# Designing a minibinder against a Nocardiopsis RimI-like enzyme

The target was a ribosomal protein S18 acetylase RimI-like enzyme from Nocardiopsis, or possibly one domain of it.

Target sequence: MSTRSFGVRIRPAVPEDAEEIERIRIAGWRTAYRGILPDAVLDSLVPRAARHAERIRDPRGTGDAVALLDGRPAGWIAYGPARDDDVPTGTAEIYGCYVDPAAQRLGVGRLLMAEALGVLGDRAPVVLWVLRENTPARRFYRRVGFAPDGRECRLETDLLPADAEVFEVRYRRGAGPA

Starting minibinder, 77 residues: MPEWAEAFEETFGDEDDLLFFLEHLLEIIERKAGPEAAERFERRLAEVIRRHAPSGDPEELEDAVFEEFLAFSASLS

Folding the sequences together gives this model.
């Protein structure tokens, strides 16, 4: 029996992946944001697989990819046009990247990022937002070529009280001064 | 045995997860741009592996290969 981890395959997502993607998203939030976001917010997360499947079916410039570990989804990345209005025209954004812990040892996050960046190309920068206190994610993004670009914002979402002290930092990959 | 695989085996041959990582980057290139592009990336891979052989540090190789992959992918668009 081999002591090697089994092979990982990365491919574009299909609508049939939506239930597993939602499992990965929720598990990722609950693991990564415990201690940063309120427990009530994390405990209230519900899967939105039908909405996710519809987005994959009619992407409108967005994209999703999954990592399969032994044929089963174990990681997911989503990307598309940047939502910020203070970036160059054509700038892309990584909306989220989550990997089950067992798959993290296999470089799966980098492979998901490679898939997304290969699709997005290099004509414009790529940005992402990461919670300021999410040190592991910030370290990962630096290792895959992102760096802070100087923007920070309070996380604004209906899931949080207006006075919540949760902040995001924008990271950028691409040529040119930050 | 491809040139990059010989170079890899010489210094990094016991790094199974890293080998898998390299092979998957090649698979992404081949799917995106075909086998001729993958062969071109294999030559770059051999150069990167040889450059990092003196340190023998698998994390440094992974980082360098990923940077090369990003640059190579950009040249395909």
């Amino acid at each position: 029996m081999s002591t090697r981890s089994f092979g990982v395959r990365i491919r574009p997502a299909v609508p049939e992946d939506a239930e597993e993607i939602e499992r990965i998203r929720i598990a990722g939030w609950r693991t990564a944001y415990r201690g940063i976001l309120p427990d009530a917010v994390l405990d209230s997360l519900v899967p939105r697989a039908a909405r996710h499947a519809e987005r994959i079916r009619d992407p409108r410039g967005t994209g999703d990819a999954v990592a399969l570990l032994d044929g089963r989804p174990a990681g997911w990345i989503a990307y598309g046009p940047a939502r910020d209005d203070d970036v160059p025209t054509g700038t892309a954004e990584i909306y989220g990247c989550y990997v089950d812990p067992a798959a993290q040892r296999l470089g799966v996050g980098r492979l998901l990022m490679a898939e997304a960046l290969g699709v997005l190309g290099d004509r414009a920068p790529v940005v992402l937002w990461v919670l300021r206190e999410n040190t592991p994610a910030r370290r990962f993004y630096r290792r895959v070529g992102f760096a802070p670009d100087g923007r920070e914002c309070r996380l604004e979402t209906d899931l949080l009280p207006a006075d919540a002290e949760v902040f995001e930092v924008r990271y950028r990959r691409g040529a040119g001064p930050a | 045995m491809p040139e990059w695989a010989e170079a890899f085996e010489e210094t990094f041959g016991d790094e199974d997860d890293l080998l898998f990582f390299l092979e998957h980057l090649l698979e992404i290139i081949e799917r995106k741009a075909g086998p001729e592009a993958a062969e071109r990336f294999e030559r770059r891979l051999a150069e990167v592996i040889r450059r990092h052989a003196p340190s023998g540090d698998p994390e440094e190789l992974e980082d360098a290969v990923f940077e090369e992959f990003l640059a190579f992918s950009a040249s395909l668009s």

The site centred on a target helix bearing L111, M113, A114 and L117, with the charged R110 and E115 alongside. Next to it lay the strand from V8 to I10 and the loop containing R4, while R143 and V144 formed another edge. The starting binder covered this surface with helices 2 and 4. All structures and binding outcomes here are computational predictions, with no measurements behind them.

## Trial 1: H24N

The first edit put asparagine in place of H24, which rested against target L111 from binder helix 2. This was predicted to strengthen binding, and the variant became the current lead. N24 kept the L111 contact. Farther away, binder E67 gained a salt bridge to target R173, and the backbone of binder E62 lost a hydrogen bond to target R110. The smaller side chain may have let the helices settle differently.

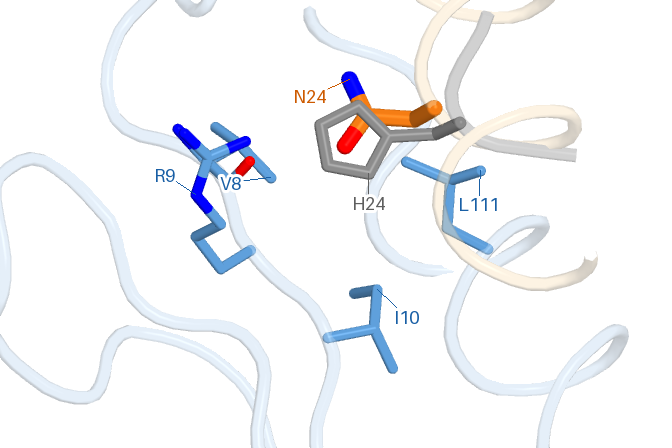
H24N near target V8, R9, I10 and L111, with the old side chain gray, the new one orange and target residues blue. Here and below, any dashes link polar atoms that lie close in one sampled model; the text goes by what most predictions agree on, which may be fewer bonds.

## Trial 2: K32R

Farther along helix 2, K32 formed a salt bridge with target E115 and hydrogen-bonded to its backbone. Arginine strengthened predicted binding and was carried forward. R32 preserved both interactions and also lay against target G118 and V119. Its longer reach and flat guanidinium group probably covered more of the target helix without sacrificing the charge pair.

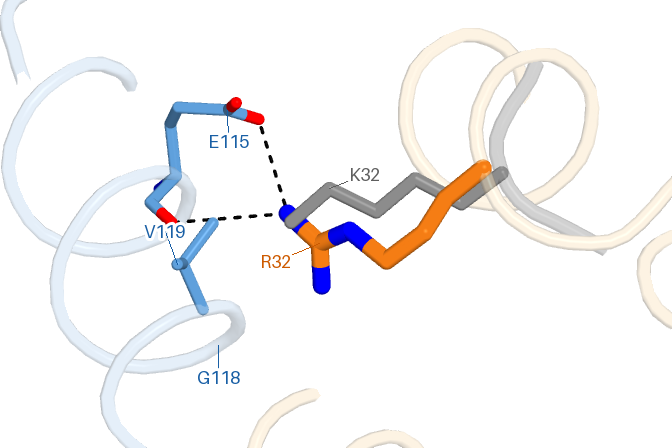
K32R beside target E115, G118 and V119.

## Trial 3: E23M/I28N/F69I

These edits replaced E23, paired with target R4; I28, in contact with target I10; and F69, which reached target A114 from helix 4. Together they were predicted to weaken binding greatly, so the current lead stood. The variant could not be placed reliably on the target, leaving no new contacts to interpret. A polar asparagine facing I10 is a plausible cost, but the effects of the edits could not be separated.

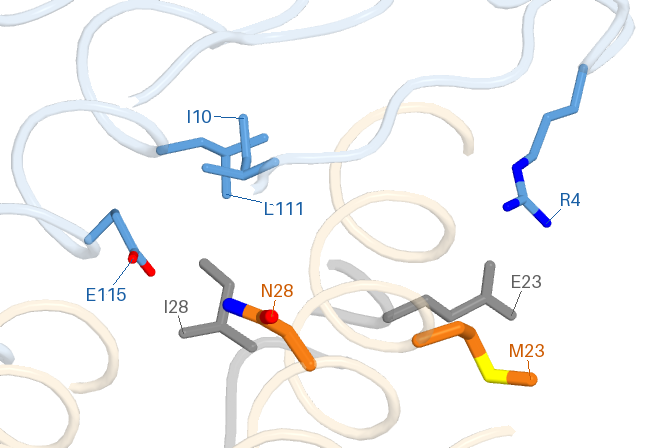
I28N and E23M laid onto the earlier design's pose, with target R4, I10, L111 and E115.

## Trial 4: R32W

Tryptophan was tried in place of R32, which engaged target E115, G118 and V119. Predicted binding was essentially unchanged, and arginine stayed. W32 covered the same residues and offered E115 a hydrogen bond instead of a salt bridge. Elsewhere, packing was redistributed and salt bridges to target R9 and R173 disappeared. In this background, a large hydrogen-bond donor could apparently stand in for the positive charge.

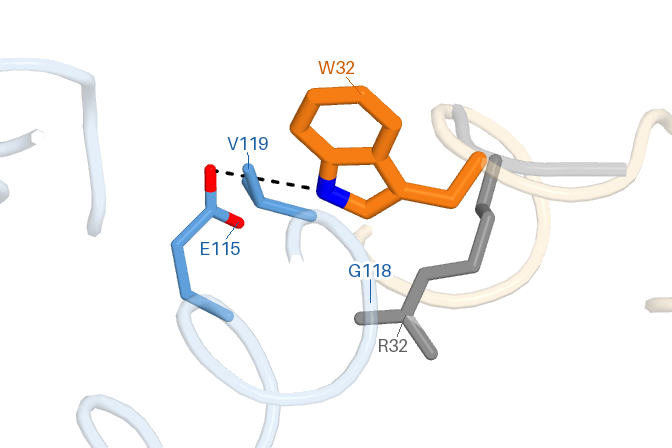
R32W with target E115, G118 and V119, the old binder laid onto the new pose.

## Trial 5: I28Y

I28, the helix 2 residue leaning on target I10, became tyrosine. The edit was predicted neither to strengthen nor to weaken binding appreciably and was not kept. Y28 retained the I10 contact and hydrogen-bonded to target E115, but the binder shifted. It gained contacts along the target loop from R105 to G107 and lost others, including the salt bridge from binder R31 to E115. The gains and losses may have cancelled.

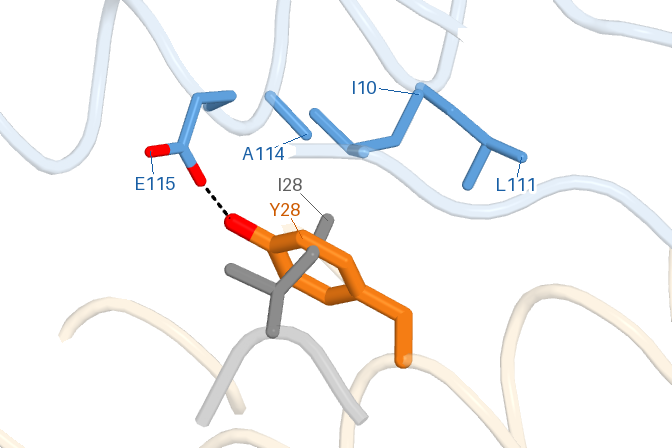
I28Y among target I10, L111, A114 and E115.

## Trial 6: F20Y

This edit added a hydroxyl to F20, whose ring extended from helix 2 to target R4, G7 and V8. It left predicted binding about the same, and the current lead was retained. Y20 lay against target S5 instead. Exchanging partners at so little cost suggests that the ring had no tightly fitted pocket here.

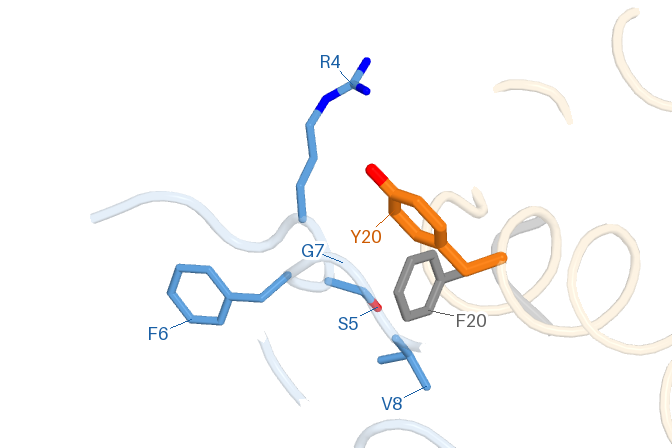
F20Y beside the target segment from R4 to V8.

## Trial 7: D17A/F20N/N24E

All of these edits fell on helix 2. D17 only grazed target R105 and L106, and F20 covered target R4, G7 and V8. N24, in the current lead, touched target V8 and L111 and hydrogen-bonded to the V8 backbone. The combination was predicted to strengthen binding and became the current lead.

N20 now supplied the hydrogen bond to the V8 backbone while staying against G7 and V8. E24 lay along target R9 and L111, and A17 just brushed L106. Binder F21, I28 and A74 also gained contacts, although others were lost, including the salt bridge from binder E27 to R9. An amide suits exposed strand backbone, and an acid suits the neighbourhood of an arginine. Either may have helped, but no edit was tested alone.

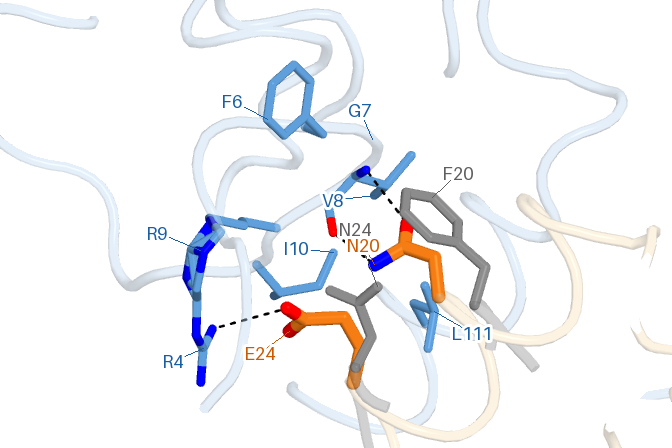
N24E and F20N with target R4, F6, G7, V8, R9, I10 and L111.

## Trial 8: E62Y

On helix 4, tyrosine replaced E62, a salt-bridge partner of target R110. Predicted binding strengthened, and the edit was kept. Y62 lay against target G107 and R110, while binder E59 took up a salt bridge with that arginine. Binder F66 also gained packing against target M113 and A114. The likely benefit was that R110 acquired an aromatic neighbour while nearby acids still balanced its charge.

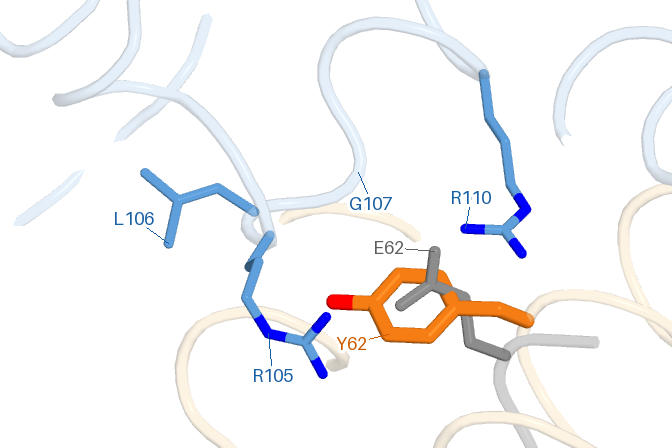
E62Y near target R105, L106, G107 and R110.

## Trial 9: E42D

E42, on helix 3 and without any consistent target contact, was shortened to aspartate. The change was predicted to weaken binding and was discarded. D42 did not engage the target either, so the contacts do not explain the result. Aspartate favors helices less than glutamate does, which might have affected the binder's fold.

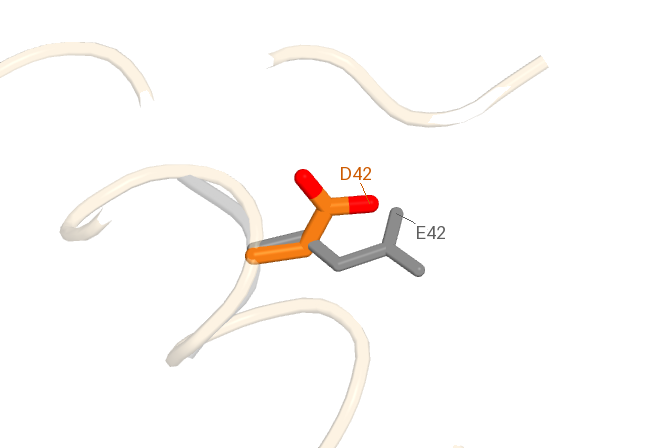
E42D, with no target residue close enough to be drawn.

## Trial 10: I28M/E30R/F69H/S73L

On helix 2, I28 by now touched target I10, L111, A114 and E115, while E30 had no regular partner on the target. On helix 4, F69 rested on target A114 and S73 skimmed target D122. Changing them together was predicted to strengthen binding, and all were carried forward.

M28 contacted I10, A114 and E115, whereas R30 remained uninvolved. H69 only brushed A114, as L73 did target G118. Elsewhere, binder F66 reached target L117, binder E67 paired with target R173, and R32 replaced R31 as the binder's salt-bridge partner for E115. The benefit may have come from this wider adjustment and cannot be assigned to one edit.

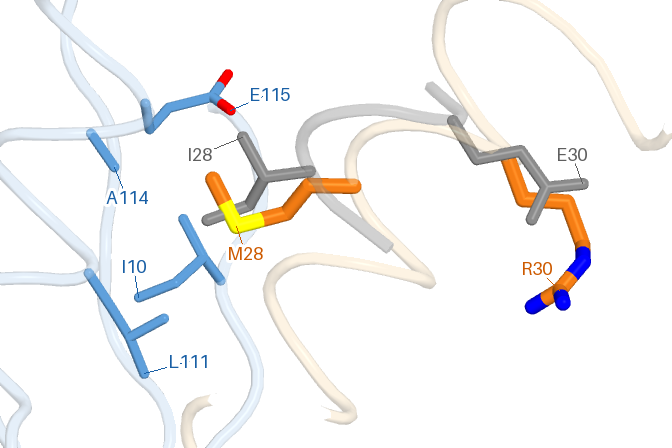
I28M and E30R, with target I10, L111, A114 and E115.

## Trial 11: R32M

Methionine replaced R32, which paired with target E115, lay against target G118 and hydrogen-bonded to the G118 backbone. Binding was predicted to weaken sharply, and the edit was dropped. M32 touched only target V119. The binder shifted, its N20 losing packing against target V8 and its R31 losing a hydrogen bond to the target I10 backbone. Lysine, arginine and tryptophan could all donate a hydrogen bond to E115, so methionine probably removed a polar anchor for helix 2.

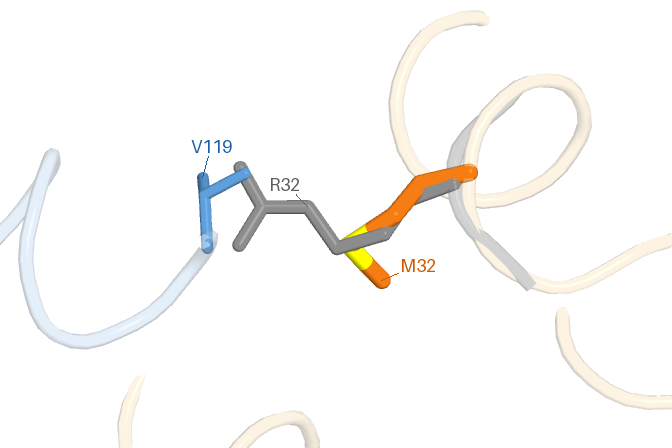
R32M with target V119, the old binder laid onto the new pose.

## Trial 12: F21R

F21, which pressed against target R110 and L111 from helix 2, became arginine. A large weakening of binding was predicted, so phenylalanine stayed. R21 contacted target L106 and G107 and hydrogen-bonded to the L106 backbone, but it left L111 and brought a positive charge close to R110. The salt bridge from binder E24 to target R9 was also lost. Charge repulsion and poorer hydrophobic packing likely outweighed the new contacts.

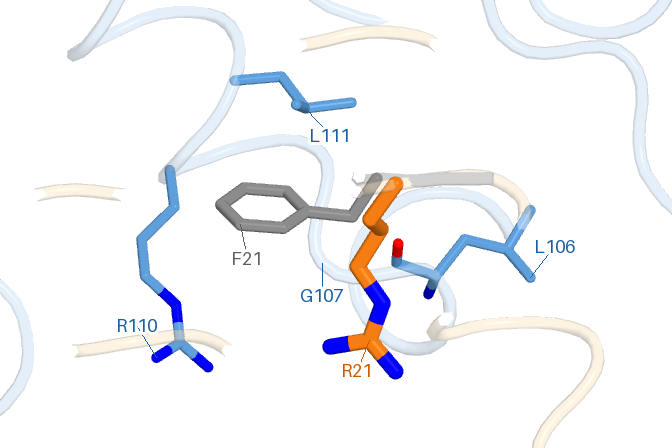
F21R beside target L106, G107, R110 and L111.

## Trial 13: E67N

E67 on helix 4, which formed a salt bridge with target R173, was changed to asparagine. Predicted binding hardly moved, and the current lead remained. The shorter, neutral N67 made only glancing contact with R173. This salt bridge apparently contributed little, as is common for charge pairs exposed to water.

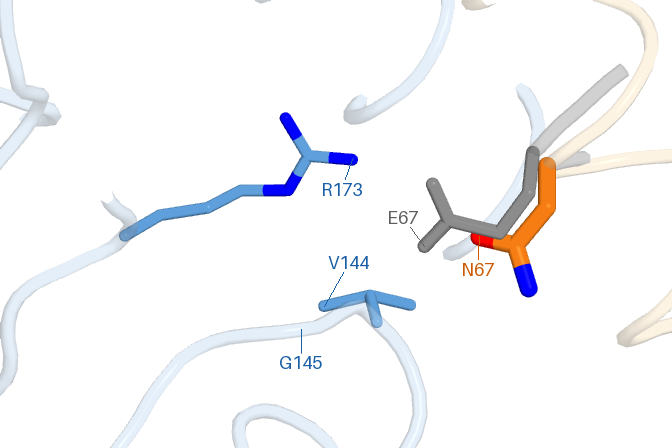
E67N near target V144, G145 and R173.

## Trial 14: G13P

Proline replaced G13, a binder loop residue with no lasting target contact. No real change in binding was predicted, and the edit was set aside. P13 also stayed out of the interface. The loop seemed to tolerate a more restricted backbone without gaining from it.

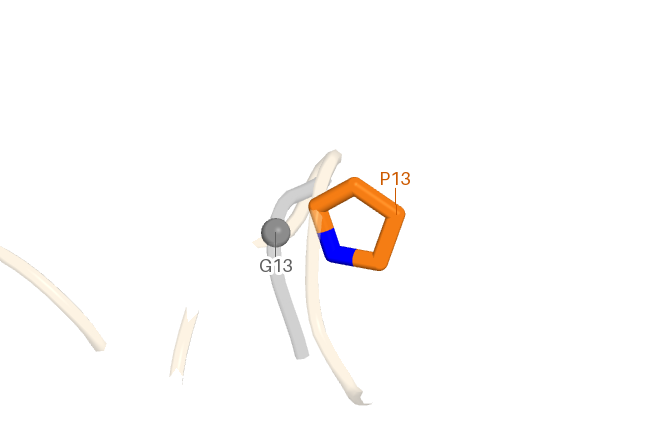
G13P, with no target residue near enough to show.

## Trial 15: I29V

I29 lay on helix 2 without consistently touching the target, and valine trimmed it by one carbon. Binding was predicted to stay much the same, so isoleucine was retained. V29 likewise had no target partner. The salt bridge from binder E24 to target R9 disappeared, suggesting that this pair was not essential.

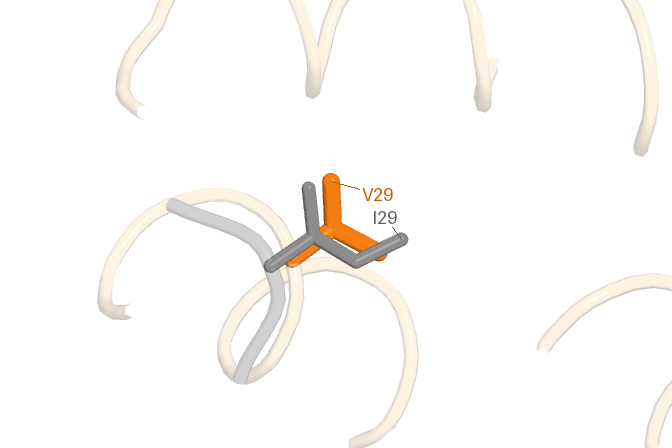
I29V, with no target residue within drawing distance.

## Trial 16: E23K

This edit reversed the charge of E23, the helix 2 partner of target R4. Predicted binding remained about level, and the edit was not adopted. K23 found no stable target contact. Binder N20 lost its hold on target V8 and binder E24 its salt bridge to target R9, while binder F21 gained contact with target G107. The polar contacts along this edge therefore seemed fairly forgiving.

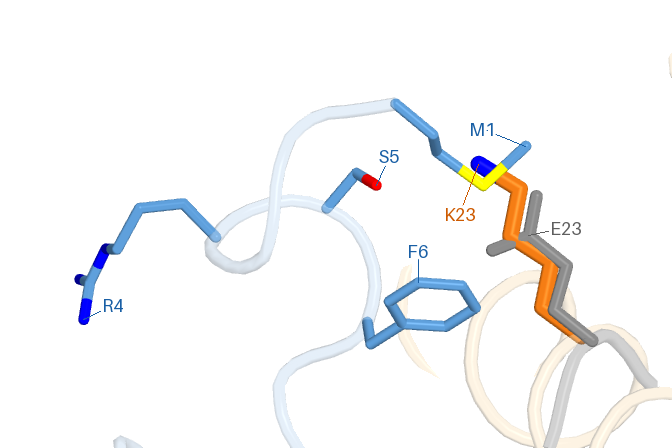
E23K near target M1, R4, S5 and F6.

## The final design

The best design was the one from trial 10, predicted to bind far more strongly than the start. It differed from the starting binder by D17A/F20N/H24E/I28M/E30R/K32R/E62Y/F69H/S73L, and its interface was modelled with confidence.

Final sequence: MPEWAEAFEETFGDEDALLNFLEELLEMIRRRAGPEAAERFERRLAEVIRRHAPSGDPEELYDAVFEEHLAFLASLS

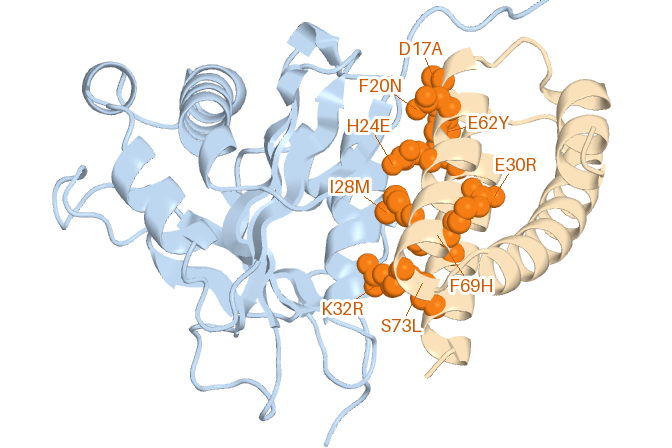
The final complex, with the target pale blue, the binder pale orange and side chains that differ from the start as orange spheres.

## What this target wants from a binder

The predictions favored a hydrophobic centre over the target helix. Binder F21 and L25 covered target L111, M28 spanned target I10 and A114, and L70 met target L117. Binder F66 sat among target R110, M113, A114, L117 and V144, though L25, F66 and L70 were never edited.

Around that centre, the predictions favored a large hydrogen-bond donor at binder position 32, such as arginine, to engage target E115 and G118. Target R110 was best served by tyrosine at binder position 62, with acids at 59 and 63. Along the target strand, binder N20 and E24 were favored as part of a combined change, while the salt bridges from binder E23 and E67 each looked dispensable.

The predictions argued most strongly against a positive charge replacing the ring at binder position 21, a nonpolar side chain at 32, and the combination E23M/I28N/F69I. They also disfavored aspartate at 42, even though it lay outside the interface.